# Designing a 65-residue minibinder against a bacterial holo-[acyl-carrier-protein] synthase

The target is a bacterial holo-[acyl-carrier-protein] synthase, the enzyme that attaches the phosphopantetheine arm to acyl carrier protein.

Target sequence: MVFGIGTDIIEIQRVEEKLRRTKGLKKRIFTPREIAYCESKAKSAQHFAARFAAKEAFLKAIGTGWRGGYRFVDIEILNNEQGKPELLLQGKVKSFCEENGITGFHVSLSHIKELAKAVVVLEKH

Starting binder sequence: DDYEEKFEILEKRAKKLQEKYGQPGLSAEIVLTKLFMSFGLEEENAFDPEVIEKSFEKFIEEIKQ

Co-folded model of the target and the binder:
């Protein structure tokens, strides 16, 4: 059963500029593993933007994501062995999902030119 | 390199704005990050009380939709 769905679309260049201009912001949003992955890519900005969009989409899918003391770093997006992005949860957001029987976590990332997009679907049984 | 102290100050201000606008329980870290990323807050103007309040109002308008 679908618990929630969220989507987000953001401008890649705007994300790049914000991360560059506000020191400390990158580490408040992204885990060390996400930073290492994104910075290993030639077009790092689109990978950062897609992951930020995914975190936003996840918070929207929860429906109460602005509340509850969650952190962006507790919503990690990493590629599996086949290169598919997967959601990995920690902290209070993980506890929330466990307490509410949310057991299915689906994310899809896309980009075109200047935009990055993410879709998150959360399943409850 | 005192970004953690600056963020702590700004989070405290965002928490006071939650009370002012009747929006208890907002995650201060999430909200402040969103103000920087999406609602016009910038490092050079974030400590201006009018700027952070305007940014917060835009955020509240967005989440009411």
């Amino acid at each position: 059963m679908v618990f929630g769905i969220g989507t987000d679309i953001i401008e890649i260049q705007r994300v790049e500029e914000k991360l560059r201009r506000t020191k400390g912001l990158k580490k408040r949003i992204f885990t060390p593993r996400e930073i290492a992955y994104c910075e290993s890519k030639a077009k790092s900005a689109q990978h950062f933007a897609a992951r930020f969009a995914a975190k936003e989409a996840f918070l929207k899918a929860i429906g109460t994501g602005w509340r509850g003391g969650y952190r962006f770093v507790d919503i990690e997006i990493l590629n599996n062995e086949q290169g598919k992005p997967e959601l990995l949860l920690q902290g209070k957001v993980k506890s929330f999902c466990e307490e509410n029987g949310i057991t299915g976590f689906h994310v899809s990332l896309s980009h075109i030119k200047e935009l990055a997009k993410a879709v998150v679907v959360l399943e409850k049984h | 390199d005192d970004y953690e102290e600056k963020f702590e100050i700004l989070e405290k201000r965002a928490k006071k704005l939650q009370e002012k606008y009747g929006q208890p329980g907002l995650s201060a870290e999430i909200v402040l990050t969103k103000l920087f990323m999406s609602f016009g807050l910038e490092e050079e103007n974030a400590f201006d009380p009018e700027v952070i309040e305007k940014s917060f109002e835009k955020f509240i308008e967005e989440i009411k939709q």

Every structure here is a computed model, and every effect on binding is an estimate that no experiment has yet tested.

What does the site offer a binder? One side is rich in positive charge: the target's Arg14, Lys18, Arg21, Lys23, Lys27 and Arg28. Between and beside these lie greasy side chains, among them Leu25, Ile29, Phe52, Leu59 and Phe72. At the other end is a loop running from Trp66 to Arg71, with a large exposed aromatic ring and several backbone groups free to hydrogen-bond.

The starting binder meets this with three helices. In helix 1, Tyr3 and Phe7 lie against the target's Lys23, Gly24 and Arg28, while Glu4 and Glu11 pair with Arg28. The loop before helix 2 holds the Trp66 loop. Helix 2 sets Ile30, Thr33 and Met37 over the greasy patch, and helix 3 rests Phe59 and Ile63 on Trp66.

1. What happens if the binder's grip on the Trp66 loop is rebuilt with L26R/S27Q/K34M/F59Y? This candidate is expected to be a far weaker binder, so the starting design remains the best design so far. In that design, Leu26 covers the target's Trp66 and Arg67, Ser27 hydrogen-bonds along the loop's backbone, Lys34 forms a salt bridge with Glu56, and Phe59 sits on Trp66. With the mutations, the model no longer places the binder with any confidence, so there are no new contacts to read. One plausible factor is that methionine cannot pair with Glu56 as lysine does, but four mutations made together cannot be told apart.

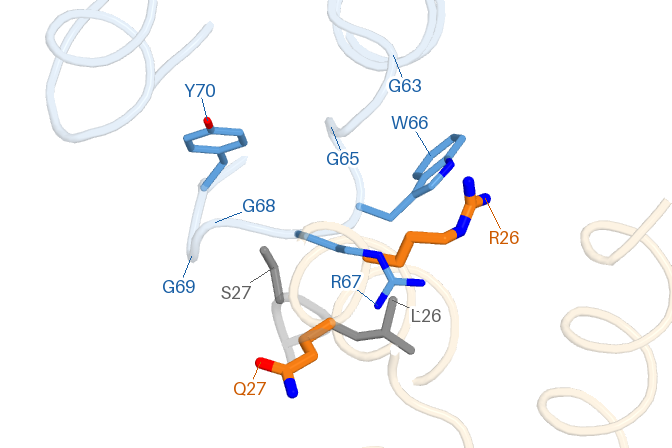
Close-up of L26R and S27Q, with the variant laid onto the earlier design's pose: old side chains gray, new ones orange, and target residues including Trp66, Arg67, Gly68, Gly69 and Tyr70 blue. Dashes in these pictures mark polar contacts in a single prediction; only those that persist from model to model count as bonds in the text.

2. Lys34, in helix 2, touches both Glu56 and Trp66 of the target. Could an aromatic side chain do both jobs, as in K34Y? The prediction says no: this is a weaker binder, and Lys34 stays. Tyr34 does hydrogen-bond to Glu56, and it lies against Glu56, Trp66 and Phe72, so it gains surface. The likely cost is charge, since neutral tyrosine cannot form the salt bridge. Some contacts elsewhere also go, including Phe7 against Gly24 and a hydrogen bond from Ser27 to the backbone of Trp66.

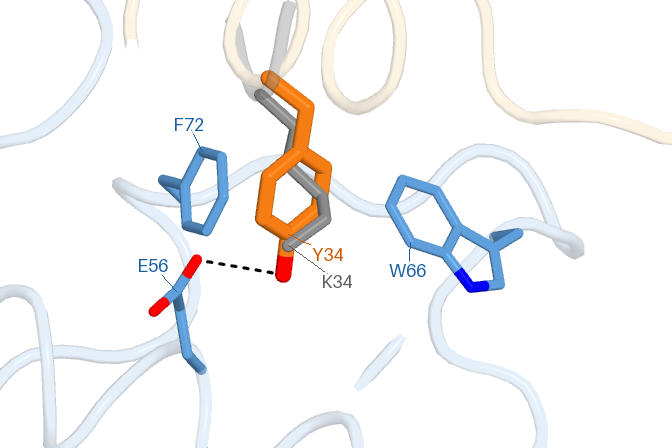
Close-up of K34Y with the target's Glu56, Trp66 and Phe72.

3. Does it matter if a small polar residue in helix 2 becomes a small nonpolar one, S38A? Hardly: the candidate is expected to bind about as well as the best design so far, which is kept unchanged. Ser38 has no steady contact with the target, and neither does Ala38. With nothing gained or lost at the interface, a flat result is unsurprising.

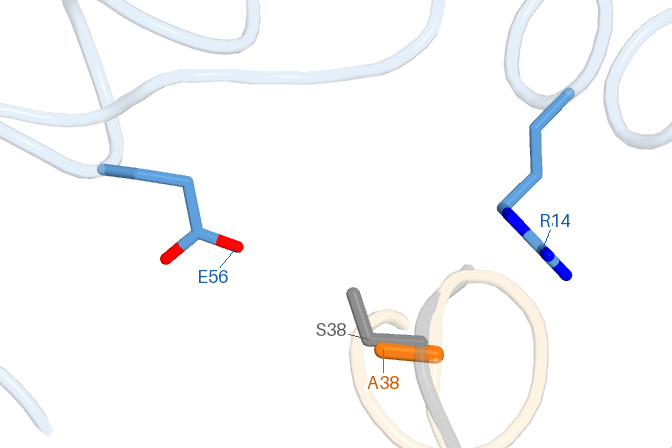
Close-up of S38A with the target's Arg14 and Glu56.

4. Now consider two acidic loop residues and two greasy helix 3 residues, changed together as E42R/E44L/F59W/I63N. What should we expect? A far weaker binder, according to the prediction, and none of the four is carried forward. Glu42 and Glu44 both form salt bridges with the target's Arg21, while Phe59 and Ile63 both rest on Trp66. The changed binder has no reliable placement in the model. E42R would bring a positive charge towards a positive patch, which probably hurts, though the shares of the other three remain unknown.

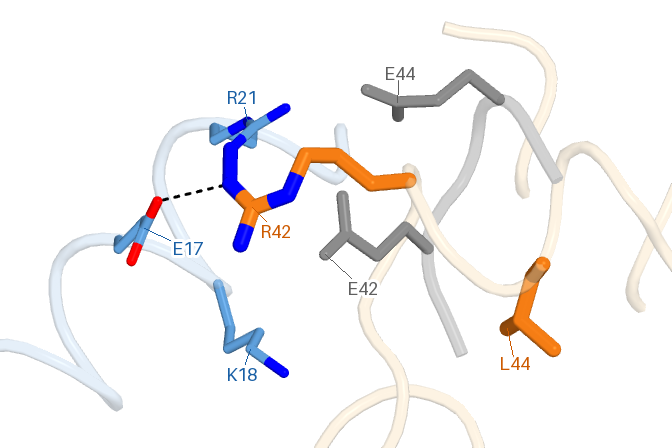
Close-up of E42R and E44L with the target's Glu17, Lys18 and Arg21.

5. How much does Glu42 matter by itself? E42A tests it alone, and the result is a weaker predicted binder, so glutamate stays. The salt bridge with Arg21 disappears, leaving Ala42 with only a slight touch on Lys18. Phe7 also loses its contact with Gly24. The simplest inference is that this basic patch favors a negative charge, which alanine lacks.

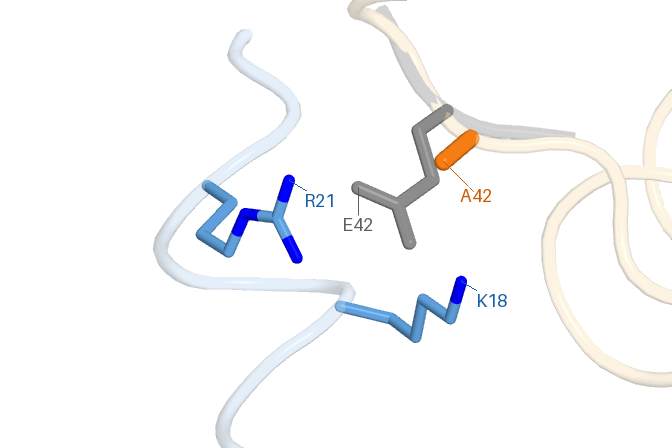
Close-up of E42A with the target's Lys18 and Arg21.

6. Can helix 1 give up its aromatic ring while the loop gives up an acid, in F7A/E44I? The candidate is expected to be far weaker, and the best design so far is still the starting one. Phe7 covers Gly24 and Arg28, and Glu44 pairs with Arg21. After the change the modeled complex is too uncertain to interpret. Alanine is much smaller than phenylalanine and would leave much of that surface uncovered, a likely contributor, but E44I could share the blame.

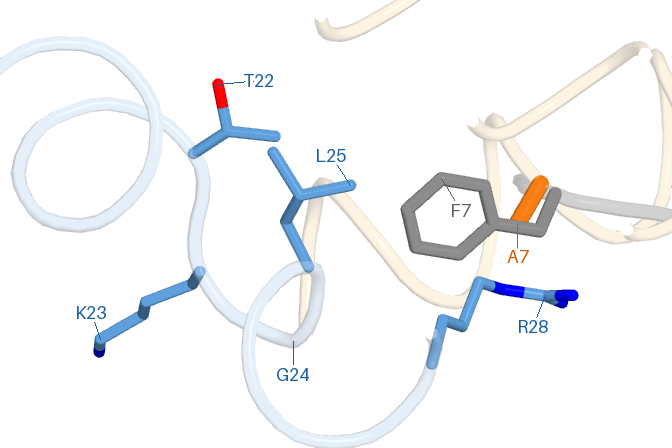
Close-up of F7A with the target's Thr22, Lys23, Gly24, Leu25 and Arg28.

7. Would a greasy residue serve at position 42 if helix 3 also lost a ring, as in E42V/F59A? Again the predicted binding is far weaker, and both mutations are dropped. Glu42 gives up its salt bridge with Arg21, and Phe59 its packing against Trp66. No dependable pose remains to show what replaces them. Valine, like alanine, carries no charge to offer the arginine, which fits the earlier result at this position, but F59A is changed at the same time.

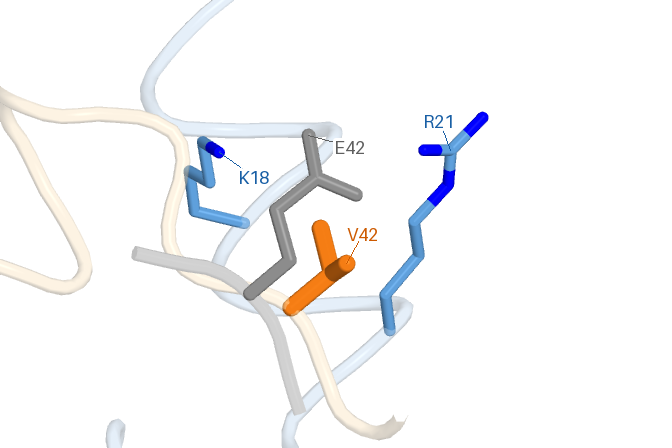
Close-up of E42V with the target's Lys18 and Arg21.

8. Near the start of helix 1, Tyr3 lies against the target's Lys23. What if the ring is traded for a short acid, Y3D? This one is expected to be a stronger binder, and Asp3 becomes part of the best design so far. It still lies against Lys23, now with a negative charge near a positive one, which may explain the gain. Elsewhere, Lys6 now hydrogen-bonds to the backbone of Lys23 and Lys34 reaches Phe72, while Pro24 loses its backbone hydrogen bond to Arg67.

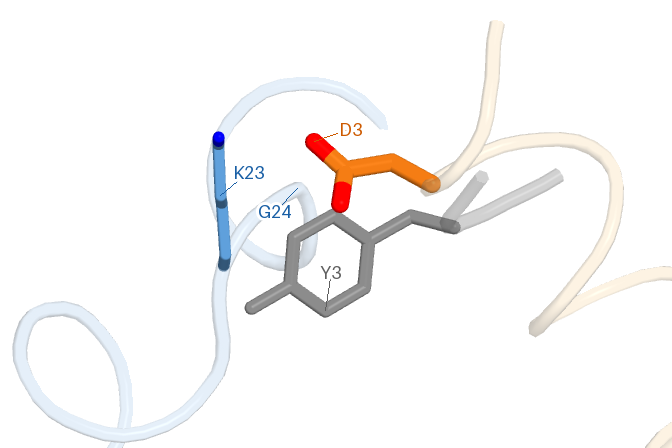
Close-up of Y3D with the target's Lys23 and Gly24.

9. If alanine is too small at position 7, might a branched greasy residue do, here paired with a loop change in F7I/E43A? Far weaker binding is predicted, and the Y3D design stands. Ile7 keeps Arg28 but loses Gly24. Glu43, which hydrogen-bonds to the backbone of Lys23 in the best design so far, becomes an alanine that only grazes Arg21 and Thr22. Lys6 and Lys34 also lose their recent gains. Isoleucine lacks the flat ring of phenylalanine, a possible reason, though the pair is not separated.

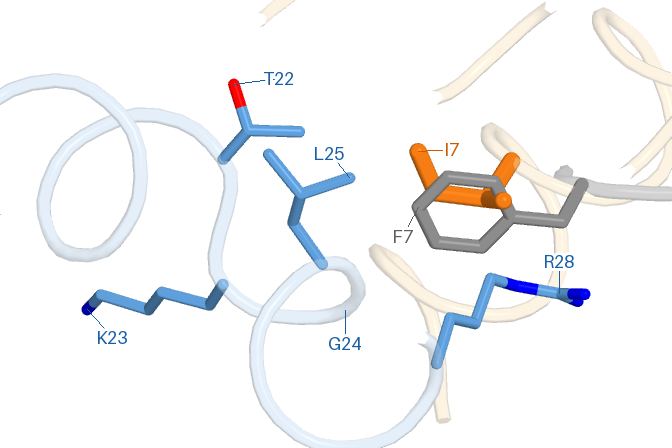
Close-up of F7I with the target's Thr22, Lys23, Gly24, Leu25 and Arg28.

10. Can a ring at position 3 make up for losing the one at position 7? D3F/F7I/E50K/I63Y asks this while also altering helix 3. The answer is a weaker predicted binder, with nothing carried forward. Phe3 reaches Thr22, Gly24 and Arg28, and Tyr63 stays on Trp66 while adding a hydrogen bond to Arg67. Ile7 touches only Arg28, position 50 has no steady contact before or after, and Lys6 loses its hydrogen bond. D3F removes a negative charge from a basic area, which may outweigh the added surface, but the mutations come as a group.

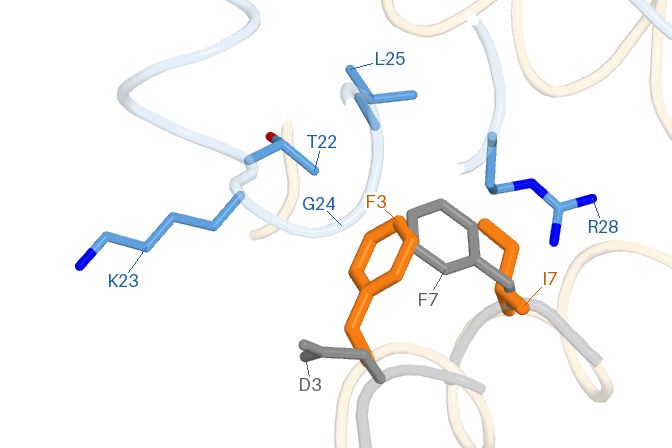
Close-up of D3F and F7I with the target's Thr22, Lys23, Gly24, Leu25 and Arg28.

11. The loop after helix 2 has acids at 42, 43 and 44. Are the last two needed, or can E43L/E44S replace them? Predicted binding is about the same, and the best design so far keeps both acids. Leu43 gives up the hydrogen bond to the backbone of Lys23 and lies on Thr22 instead, while Ser44 has no steady contact in place of the salt bridge with Arg21. Lys6 loses its hydrogen bond and Glu42 its salt bridge with Lys18. Leucine's new greasy contact may offset some of these polar losses.

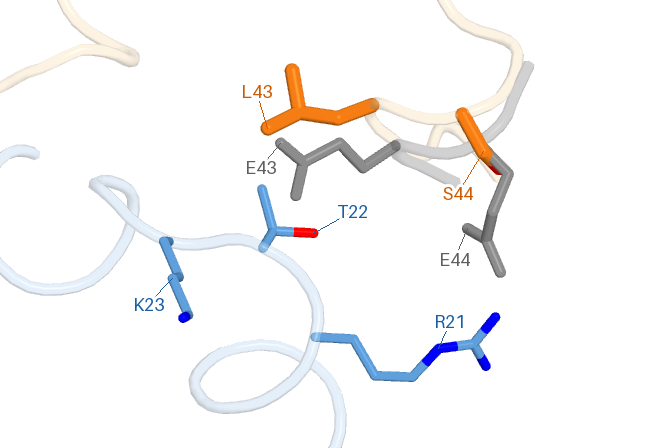
Close-up of E43L and E44S with the target's Arg21, Thr22 and Lys23.

12. What of a rigid residue at the same loop position, E43P? On its own it makes little difference to the predicted binding, and it is not adopted. Pro43 lies on Thr22, much as Leu43 does, and the hydrogen bonds from Glu43 and Lys6 to the backbone of Lys23 are lost. Here too, nonpolar contact perhaps compensates for lost polar contact.

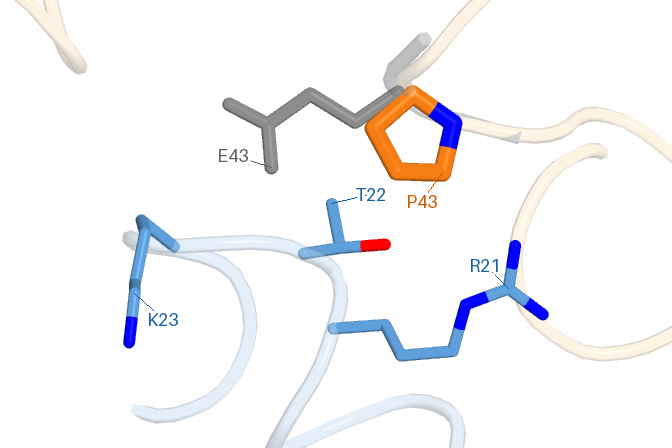
Close-up of E43P with the target's Arg21, Thr22 and Lys23.

13. Suppose Leu43 returns, this time with a new ring in helix 3: E43L/E62F. The prediction favors this candidate as a stronger binder, and both mutations join the best design so far. Leu43 again lies on Thr22. Glu62 has no steady target contact, whereas Phe62 lies against Trp66, adding aromatic surface beside Phe59 and Ile63. That happens despite lost contacts at Asp3, Lys6 and Gln23. Since E43L brings no clear gain alongside E44S, E62F is the likelier source, but no candidate tests it alone.

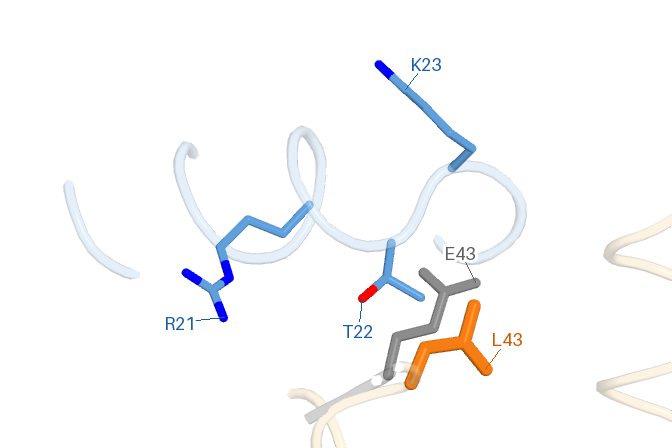
Close-up of E43L with the target's Arg21, Thr22 and Lys23.

14. Can helix 2 be made greasier where it faces the target, and helix 1 greasier where it does not, with A14L/E29S/T33V/S38F? Yes, by the prediction: this is a stronger binder, and all four mutations are kept. Position 14 has no steady contact either way. Ser29 loses the salt bridge with Arg28 but still lies on Arg71. Val33 adds Leu25 to the contacts with Ile29 and Phe72 that Thr33 already has. Phe38 reaches Ile10, Arg14 and Phe52, where Ser38 touches nothing steadily. The extra nonpolar surface probably helps, though the credit cannot be divided among the four.

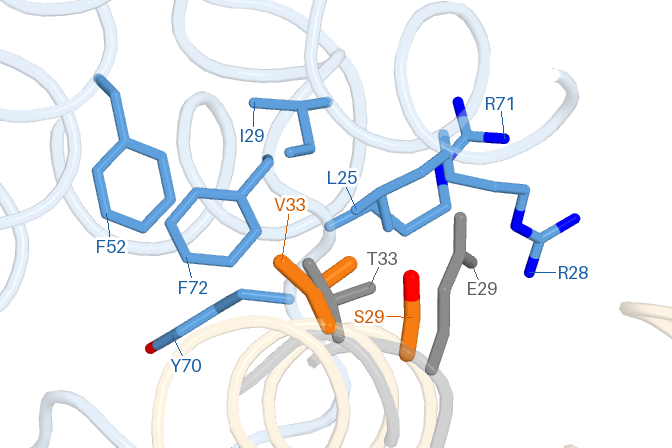
Close-up of E29S and T33V with target residues including Leu25, Arg28, Ile29, Arg71 and Phe72.

15. Helix 1 faces Arg28 with several acids. Does reversing the charge of one of them, E8R, do harm? The expected binding is about the same, and Glu8 is retained. Glu8 only grazes Arg28, and Arg8 makes no steady contact at all. With so little interaction to lose, the small effect makes sense, even with like charges nearby.

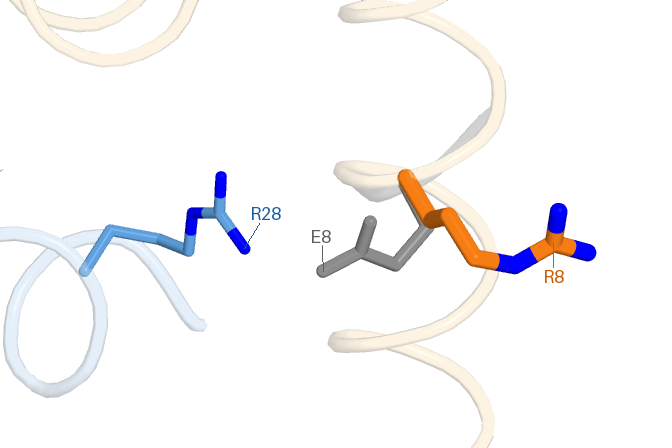
Close-up of E8R with the target's Arg28.

16. Finally, what if mutations fall across all three helices and the loop at once, as in E11G/L26D/M37Q/F62Y? A far weaker binder is predicted, and the best design so far is unchanged. Glu11 pairs with Arg28, Leu26 covers Trp66 and Arg67, Met37 lies on Val15, Lys18 and Phe52, and Phe62 rests on Trp66. None of these contacts can be traced afterwards, because the model finds no trustworthy pose. Putting polar glutamine in a largely greasy spot is one likely problem among several that cannot be separated.

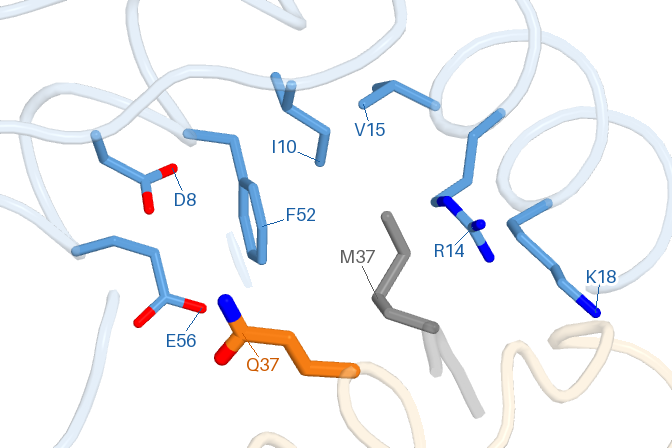
Close-up of M37Q, with the variant laid onto the earlier design's pose and target residues including Arg14, Val15, Lys18 and Phe52.

The best design overall is therefore the one that carries Y3D, E43L/E62F and A14L/E29S/T33V/S38F. It is predicted to be a far stronger binder than the starting design, and its modeled interface is confident.

Final binder sequence: DDDEEKFEILEKRLKKLQEKYGQPGLSASIVLVKLFMFFGLELENAFDPEVIEKSFEKFIEFIKQ

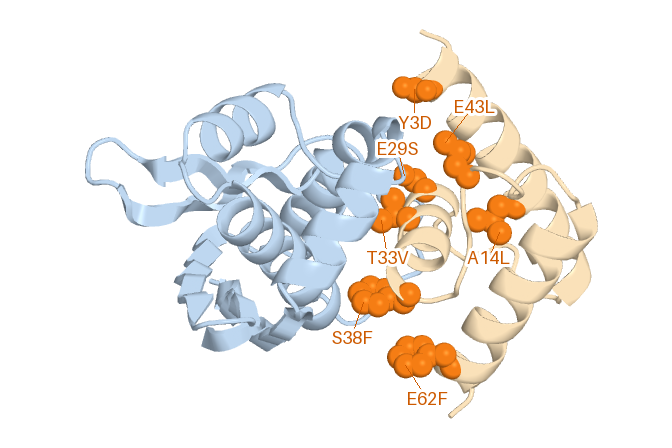
The whole final complex, with the target pale blue, the binder pale orange, and the side chains that differ from the start shown as orange spheres.

So what does this target want from a binder? For its basic patch, the predictions favor acids. Glu42 has the clearest support, since alanine alone weakens the predicted binding, and arginine and valine appear only in far weaker combinations. Asp3 is favored over tyrosine in a direct test. Glu4 and Glu11 pair with Arg28 in the final model, though Glu4 is never varied and Glu11 changes only within a group. Not every acid is needed: position 43 tolerates leucine or proline, and position 8 tolerates arginine.

Over the greasy patch, helix 2 seems to want nonpolar side chains: Ile30, Val33, Met37 and Phe38. The evidence for valine and phenylalanine comes from a joint change, and alanine at 38 adds nothing. At position 7 a full aromatic ring looks best, as alanine and isoleucine appear only in weaker candidates, always with other mutations.

Around Trp66, the final model relies on Leu26, Phe59, Phe62 and Ile63 for nonpolar cover, on Ser27 for hydrogen bonds to the loop's backbone, and on Lys34 for its salt bridge with Glu56. Only the lysine is tested alone, and tyrosine is a poorer substitute there. What the predictions advise against is removing negative charge at position 42, shrinking the ring at position 7, giving up the positive charge at position 34, and, more tentatively, placing polar or charged side chains where Leu26 and Met37 meet the target.